Side-chain replacements in a nanobody against an Acinetobacter tetratricopeptide repeat protein

Target sequence, possibly a single domain of the protein: ITLVQLDQSEKAVQVYDELISQFKDSKIEEIQGILAKAYFNNGVALGDLDQSEKAVQVYAEFISQFKDSKNEEIQDAITRATKKIARNKL

Starting nanobody sequence: QVQLVQSGGGLVQAGGSLRLSCAASVRISSLPDIGWYRQAPGKQRELVADISRNGVTLYADSGKGRFTISRDNAKNTVYLQMNRLKPEDTAVYYCHAEPGEYSFPLAWGQGTQVTVSS

Here is the predicted structure of the unmutated complex.
């Protein structure tokens, strides 16, 4: 992994953290979809930075917050996050 | 858009074997991962097995030692071999794939019923 790729992942985490912080309490359906993608992509970016423990934490927070959502895209993101957590235990 | 077409499944006696197949509309070697979930009536969907682009497999404890995931890149097909089947393996089995690391939505197969009689 290059220094440019690491810098982009760090900037991505910062963007996703700010997005989550700004909208985490929104009940607007469309914003919740955006939040779900931000949580998932934050976990991926943290994994790219070799911050696997933090990535698992982000995925777990996402699942906990959205587990009862009826939105199919959110449930798909939960499915992906659950698998990421399982792969980190390997 | 990735399309997944499943085949296999059906009714078997406990102790028997089945092989599930899932054919993809794109090169499966380009997908971050591809694998299988299952859902029994009244239960949450759960992971069964998954294989990454690099060939790293992941198995849920419920089928570990009995289930084997494999892929044939030339046929764009992933397989789930299920041996020593138990009644608790009864479920609808879904093939799924991630279309890309940051891409949404997930691709899901149509589902296939597996019924294991005691």
């Amino acid at each position: 992994i290059t220094l440019v790729q690491l810098d982009q992942s760090e900037k991505a985490v910062q963007v996703y953290d700010e997005l989550i912080s700004q909208f985490k309490d929104s009940k607007i359906e469309e914003i919740q979809g955006i939040l779900a993608k931000a949580y998932f992509n934050n976990g991926v970016a943290l994994g790219d930075l070799d911050q696997s423990e933090k990535a698992v934490q982000v995925y777990a927070e996402f699942i906990s917050q959205f587990k009862d959502s009826k939105n199919e895209e959110i449930q798909d993101a939960i499915t992906r996050a659950t698998k990421k957590i399982a792969r980190n235990k390997l | 858009q990735v399309q997944l077409v499943q085949s296999g499944g059906g009714l078997v006696q406990a102790g028997g074997s089945l092989r599930l197949s899932c054919a993809a509309s794109v090169r499966i070697s380009s997908l971050p991962d591809i694998g299988w979930y299952r859902q029994a009536p009244g239960k949450q969907r759960e992971l069964v097995a998954d294989i990454s682009r690099n060939g790293v497999t992941l198995y849920a404890d419920s089928g570990k030692g009995r289930f084997t995931i494999s892929r044939d890149n030339a046929k764009n097909t992933v397989y789930l071999q299920m041996n020593r089947l138990k009644p608790e393996d009864t479920a609808v089995y879904y093939c799924h794939a991630e279309p890309g690391e940051y891409s949404f939505p997930l691709a899901w197969g149509q589902g296939t019923q597996v019924t294991v009689s005691s």

The site lay on the target's helices. It included a basic stretch (Arg80, Lys83, Lys84, Arg87), the acidic Asp76, and a largely nonpolar patch around Phe40, Val44 and Ala77. The nanobody met it with its three binding loops, CDR1 to CDR3, and with framework residues Tyr37 and Trp108. Numbering is sequential along each chain, with no antibody scheme applied. All structures and binding effects described here were computed, not measured.

Step 1. Changing isoleucine 51 to aspartate in CDR2 was predicted to be harmless, with no gain over the starting design. Both side chains only grazed the target's Arg87, so the new charge found no salt bridge. The starting design was retained.

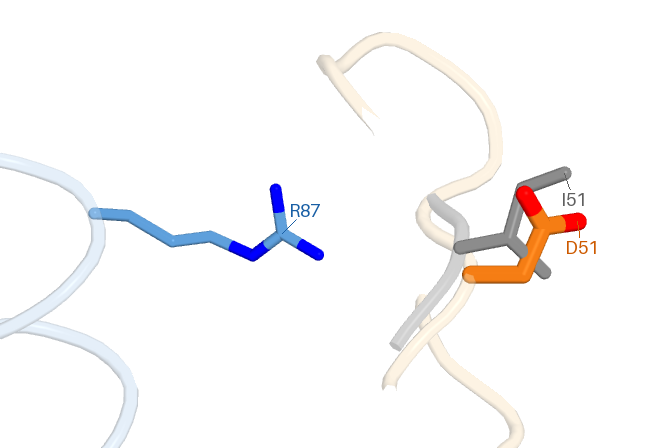
Isoleucine 51 to aspartate near target Arg87, with the old side chain gray, the new one orange and target residues blue. In every panel, a dashed line is a polar contact in that particular model; some don't hold up in repeat predictions, and the text doesn't count them.

Step 2. Serine 52 to threonine in CDR2, with phenylalanine 104 to methionine and proline 105 to arginine in CDR3, was predicted to be helpful. Thr52 packed on the target's Arg87, which serine had hardly reached. Met104 kept phenylalanine's contacts with target Lys37, Phe40 and Ala77, added Ala36, Glu73 and Ile74, and made a backbone hydrogen bond with Ala77, perhaps because a flexible chain fitted the patch more closely. Arg105 packed on target Glu73 and formed a salt bridge with Asp76, which proline had only brushed. The credit could not be divided, and all three replacements entered the best design so far.

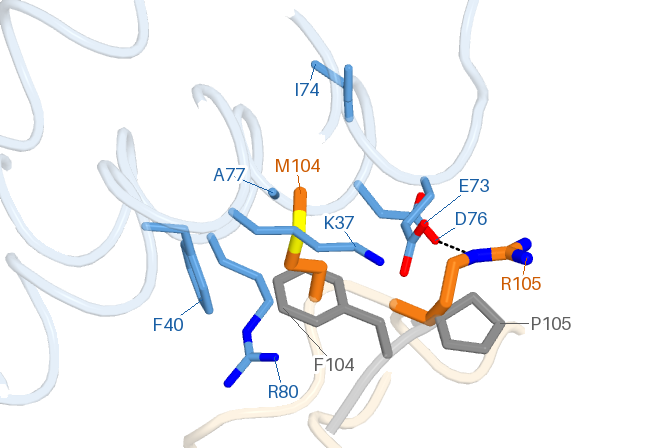
Phenylalanine 104 to methionine and proline 105 to arginine, with target Lys37, Phe40, Glu73, Asp76 and Ala77.

Step 3. Histidine 96 to tryptophan, glutamate 101 to tryptophan and leucine 106 to aspartate, all in CDR3, were together predicted to be very harmful. The variant could not be placed reliably on the target. His96 had hydrogen-bonded to target Lys83, and Leu106 had packed on Asp76, Thr79 and Arg80. Added bulk, or an acid facing Asp76, may have been responsible.

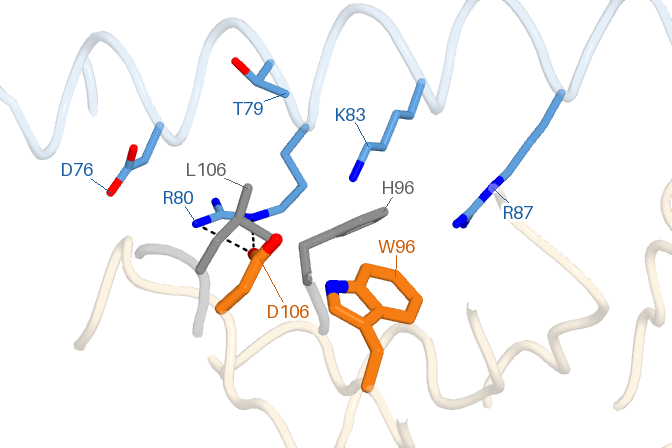
Leucine 106 to aspartate and histidine 96 to tryptophan, with target Asp76, Thr79, Arg80, Lys83 and Arg87.

Step 4. Tyrosine 102 to glutamine with leucine 106 to arginine was predicted to be harmful. Tyr102 had packed on the target's Asn41 and Val44 and hydrogen-bonded to Asp48, whereas glutamine only skimmed Lys37 and Asn41. Arg106 paired with target Asp76 but lay close to the like-charged Arg80 and no longer packed on Thr79. The nanobody shifted, and new salt bridges from its Asp33 evidently did not make up for the losses.

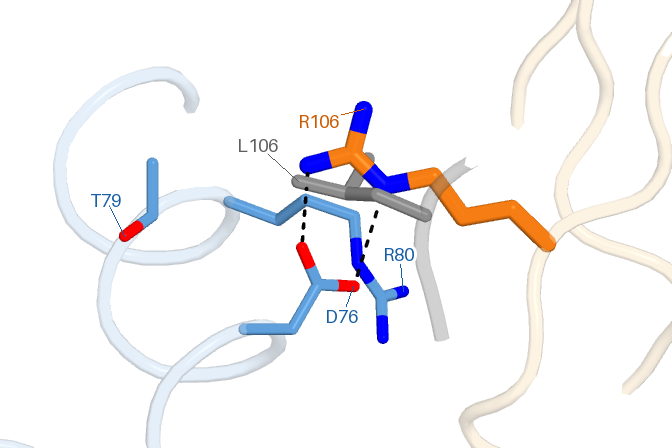
Leucine 106 to arginine beside target Asp76, Thr79 and Arg80.

Step 5. On its own, aspartate 50 to tyrosine in CDR2 was predicted to be harmful. The ring still packed on the target's Lys83, but the salt bridges to Lys83 and Arg87 vanished. Nearby Val56 and Leu58 also lost their hold on target Arg87. The small acid probably anchored this loop to the basic stretch.

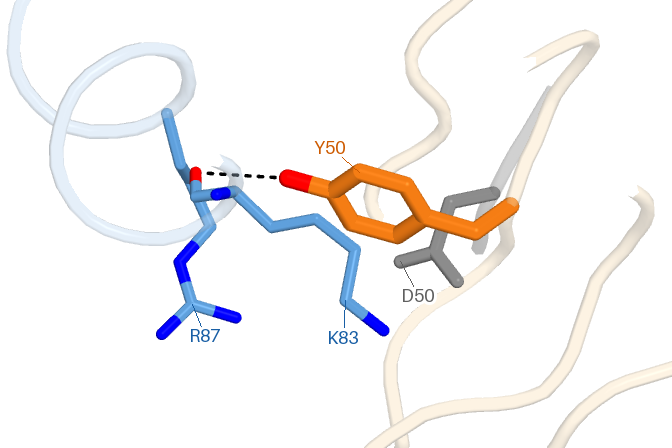
Aspartate 50 to tyrosine, with target Lys83 and Arg87.

Step 6. The single CDR3 replacement glutamate 98 to arginine was predicted to be very harmful. Glutamate had formed a salt bridge with the target's Arg80. Arginine still packed there but brought positive charge close to Arg80 and Lys84, most likely turning attraction into repulsion.

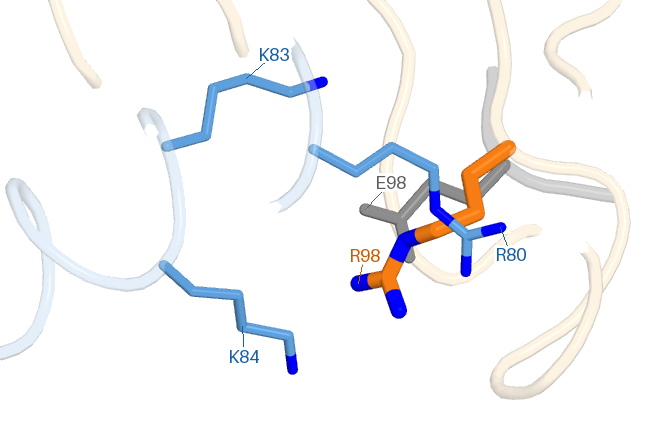
Glutamate 98 to arginine, with target Arg80, Lys83 and Lys84.

Step 7. Tyrosine 102 to tryptophan, serine 103 to tryptophan and methionine 104 to arginine were jointly predicted to be highly harmful. No dependable binding arrangement emerged. This part of CDR3 had fitted against the target's Phe40, Val44 and Ala77, where large rings may have lacked room and arginine would have met nonpolar surface and Lys37.

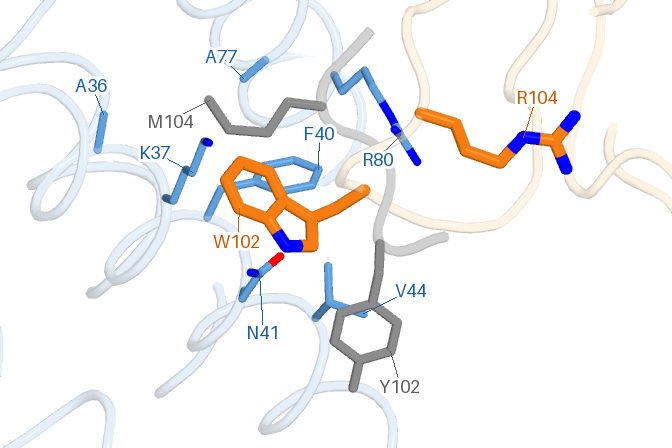
Methionine 104 to arginine and tyrosine 102 to tryptophan, laid onto the earlier design's pose beside target Lys37, Phe40, Asn41, Val44 and Ala77.

Step 8. Leucine 58 to arginine in CDR2, serine 103 to alanine and methionine 104 to isoleucine made a set predicted to be very harmful. The nanobody's placement became uncertain. Leu58 had rested on the target's Lys83, Arg87 and Leu90, an unpromising place for another positive charge. Branched isoleucine might also have fitted less well than methionine, but the causes could not be separated.

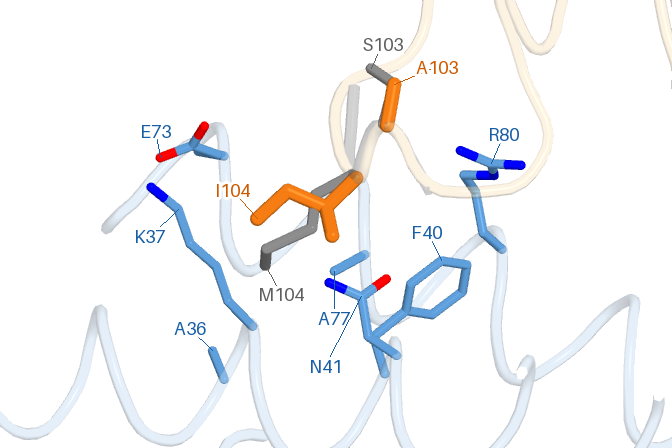
Methionine 104 to isoleucine and serine 103 to alanine, with target Lys37, Phe40, Ala77 and Arg80.

Step 9. Pairing aspartate 50 to valine with leucine 58 to threonine was predicted to be severely harmful. Val50 lost the salt bridges to target Lys83 and Arg87, and the shorter Thr58 made only glancing contact with Arg87 and Leu90. As in step 5, removing the acid coincided with loss of the backbone hydrogen bond from Val56 to target Arg87.

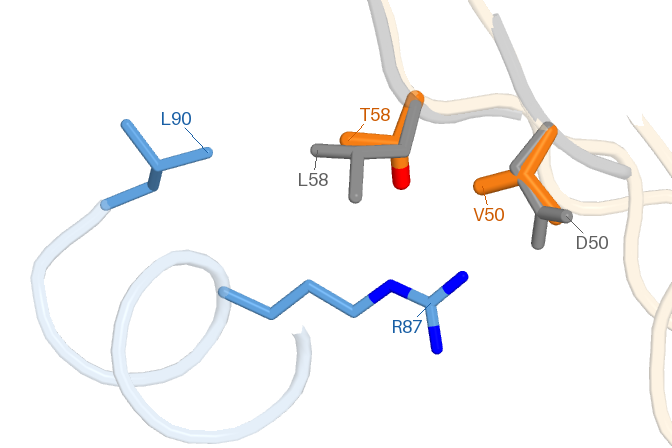
Leucine 58 to threonine and aspartate 50 to valine near target Arg87 and Leu90, with the old binder laid onto the new pose.

Step 10. Aspartate 50 to glutamate with tyrosine 102 to glycine was predicted to be very harmful, and left no trustworthy model of the complex. Glutamate preserved the charge facing target Lys83 and Arg87 but lengthened the side chain. Glycine removed the ring that had covered target Asn41 and Val44, and may have loosened CDR3. Either change could have been at fault.

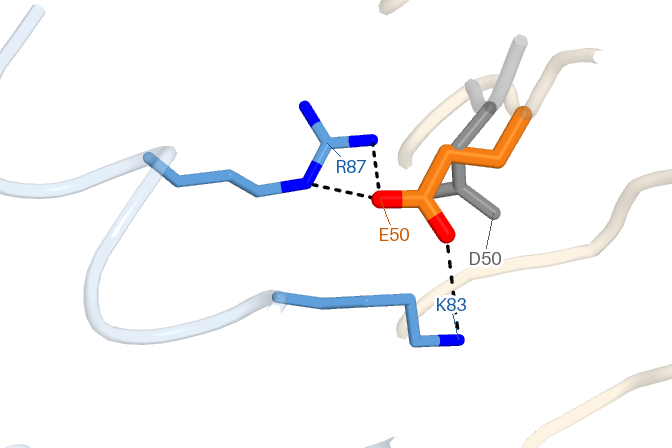
Aspartate 50 to glutamate, with target Lys83 and Arg87.

Step 11. Threonine 57 to isoleucine in CDR2, glutamate 101 to aspartate and methionine 104 to phenylalanine were predicted to be harmful as a group. Position 57 stayed at the fringe, and Asp101 lost the backbone hydrogen bond to target Arg80. Phe104 lacked methionine's contacts with target Glu73 and Ile74 and its backbone bond to Ala77. This agreed with step 2 without isolating methionine's contribution.

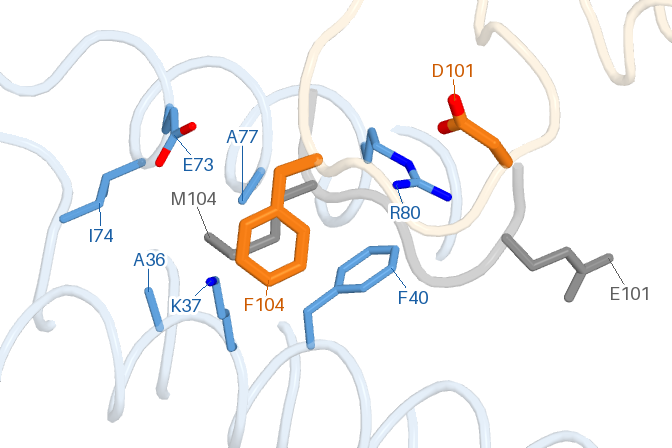
Methionine 104 to phenylalanine and glutamate 101 to aspartate, with target Phe40, Glu73, Ile74, Ala77 and Arg80.

Step 12. Isoleucine 51 to arginine plus leucine 106 to arginine was predicted to be strongly harmful. No convincing complex was obtained. Ile51 had lain near the target's Arg87 and Leu106 against Arg80, so repulsion at either place was plausible.

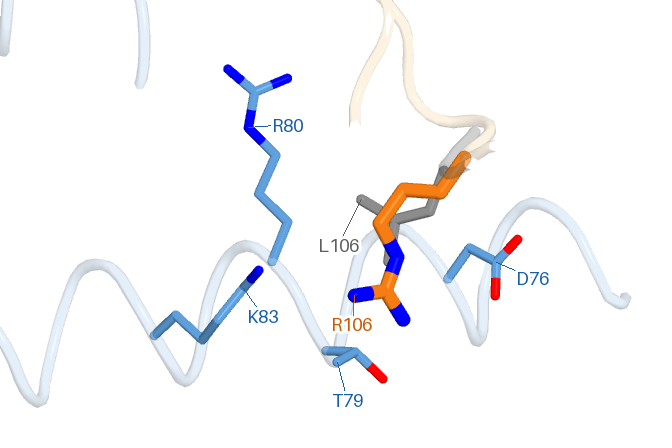
Leucine 106 to arginine, with target Asp76, Thr79, Arg80 and Lys83.

Step 13. Leucine 106 to isoleucine alone was predicted to be helpful. Isoleucine kept the packing on target Asp76, Thr79 and Arg80 and the backbone hydrogen bond to Asp76, while neighboring Arg105 gained a backbone hydrogen bond to Arg80. Branching nearer the backbone may have steadied the loop without sacrificing nonpolar bulk. This became the best design so far.

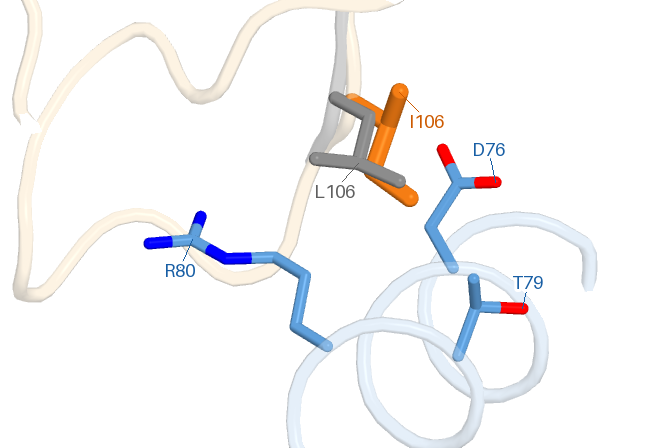
Leucine 106 to isoleucine against target Asp76, Thr79 and Arg80.

Step 14. Proline 32 to valine in CDR1 with threonine 57 to leucine was predicted to be helpful. Position 32 had no lasting target contact before or after, position 57 still only grazed target Arg87, and Glu101 lost its backbone bond to Arg80. The contacts did not explain the gain. Both replacements were carried forward.

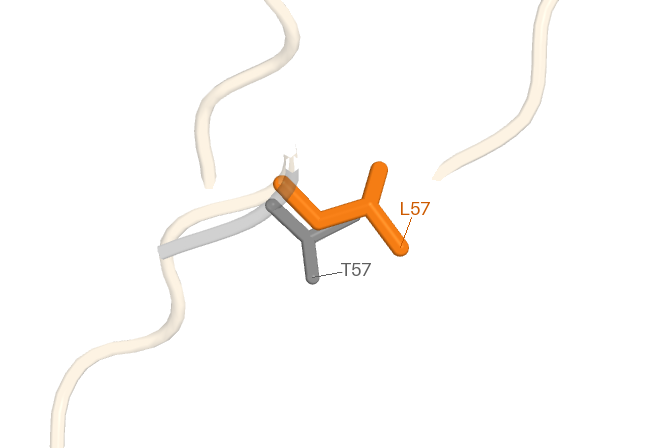
Threonine 57 to leucine, with no target residue near enough to be drawn.

Step 15. Glutamate 101 to proline was predicted to be harmless. It exchanged a salt bridge with the target's Lys84 for faint contacts with Phe40, Val44 and Arg80, suggesting that this bridge contributed little. With nothing gained, glutamate stayed.

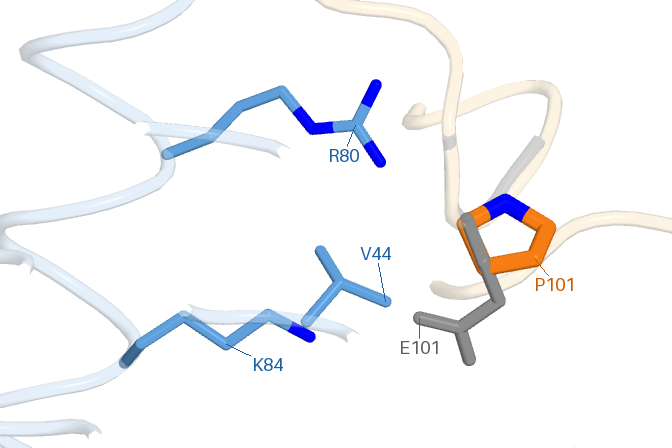
Glutamate 101 to proline, with target Val44, Arg80 and Lys84.

Step 16. Aspartate 33 to asparagine in CDR1, with glutamate 98 to lysine and glycine 100 to tyrosine in CDR3, was predicted to be very harmful. The variant had no reliable position on the target. Asp33 had paired with target Lys83, and Glu98 with Arg80 and Lys83, so the charge changes echoed step 6. Tyrosine may also have crowded the spot where Gly100 had hydrogen-bonded to target Arg80.

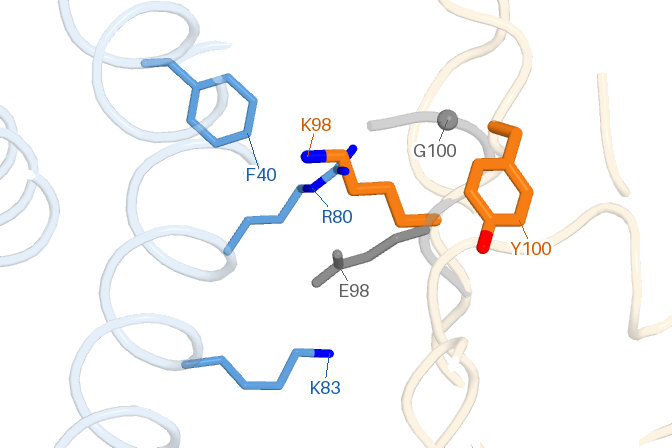
Glutamate 98 to lysine and glycine 100 to tyrosine, laid onto the earlier design's pose beside target Phe40, Arg80 and Lys83.

Step 17. Arginine 105 to lysine was predicted to be harmless, neither better nor worse overall. Both long basic residues packed on the target's Glu73 and made a backbone hydrogen bond to Arg80, and neither showed the salt bridge to Asp76 seen in step 2. Arginine was kept.

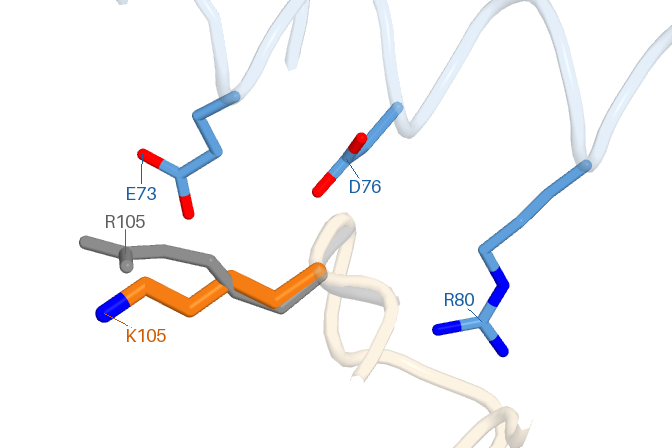
Arginine 105 to lysine, with target Glu73, Asp76 and Arg80.

Step 18. Aspartate 33 to arginine, glycine 100 to asparagine and isoleucine 106 to valine were together predicted to be highly harmful. Arg33 gave up the salt bridge to target Lys83 and sat near the like charges of Lys83, Lys84 and Arg87. Asn100 kept the backbone bond to target Arg80, while the smaller Val106 no longer packed on Thr79. Repulsion seemed the likeliest cause, though it was not tested alone.

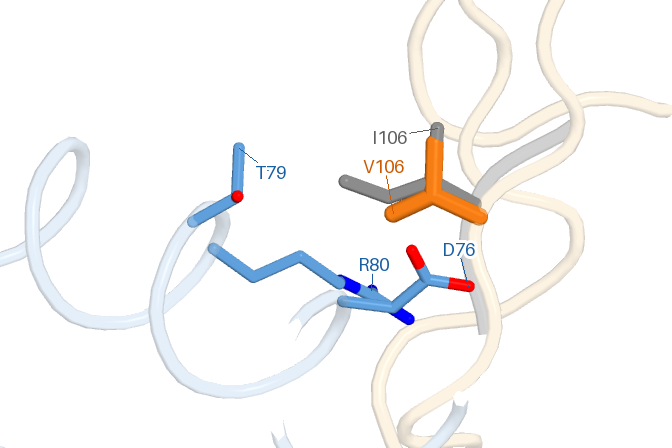
Isoleucine 106 to valine, with target Asp76, Thr79 and Arg80.

The best design overall came from step 14 and carried Val32, Thr52, Leu57, Met104, Arg105 and Ile106. It was predicted to bind far better than the start, with moderate confidence in the modelled interface.

Final nanobody sequence: QVQLVQSGGGLVQAGGSLRLSCAASVRISSLVDIGWYRQAPGKQRELVADITRNGVLLYADSGKGRFTISRDNAKNTVYLQMNRLKPEDTAVYYCHAEPGEYSMRIAWGQGTQVTVSS

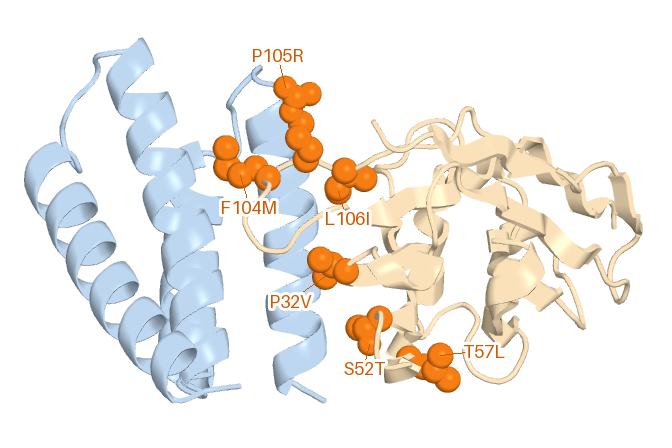
The final complex, with the target pale blue, the nanobody pale orange and side chains that differ from the start as orange spheres.

The predictions favored acids facing the target's Arg80, Lys83 and Arg87. Single replacements supported nanobody Asp50 and Glu98, while the evidence for Asp33 came only from combinations. They also favored nonpolar packing, with Ile106 over target Thr79 and, less certainly, flexible Met104 against Phe40 and Ala77, aromatic Tyr102 on Asn41 and Val44, and Leu58 along Lys83 and Arg87. Nanobody position 105 accepted either arginine or lysine beside target Glu73, and positions 51 and 101 each tolerated a very different side chain. The changes to avoid, by these predictions, were positive charge facing the basic stretch, loss of the acid at 50 or 98, and combinations that put charge at 104 or 106 or removed the ring at 102.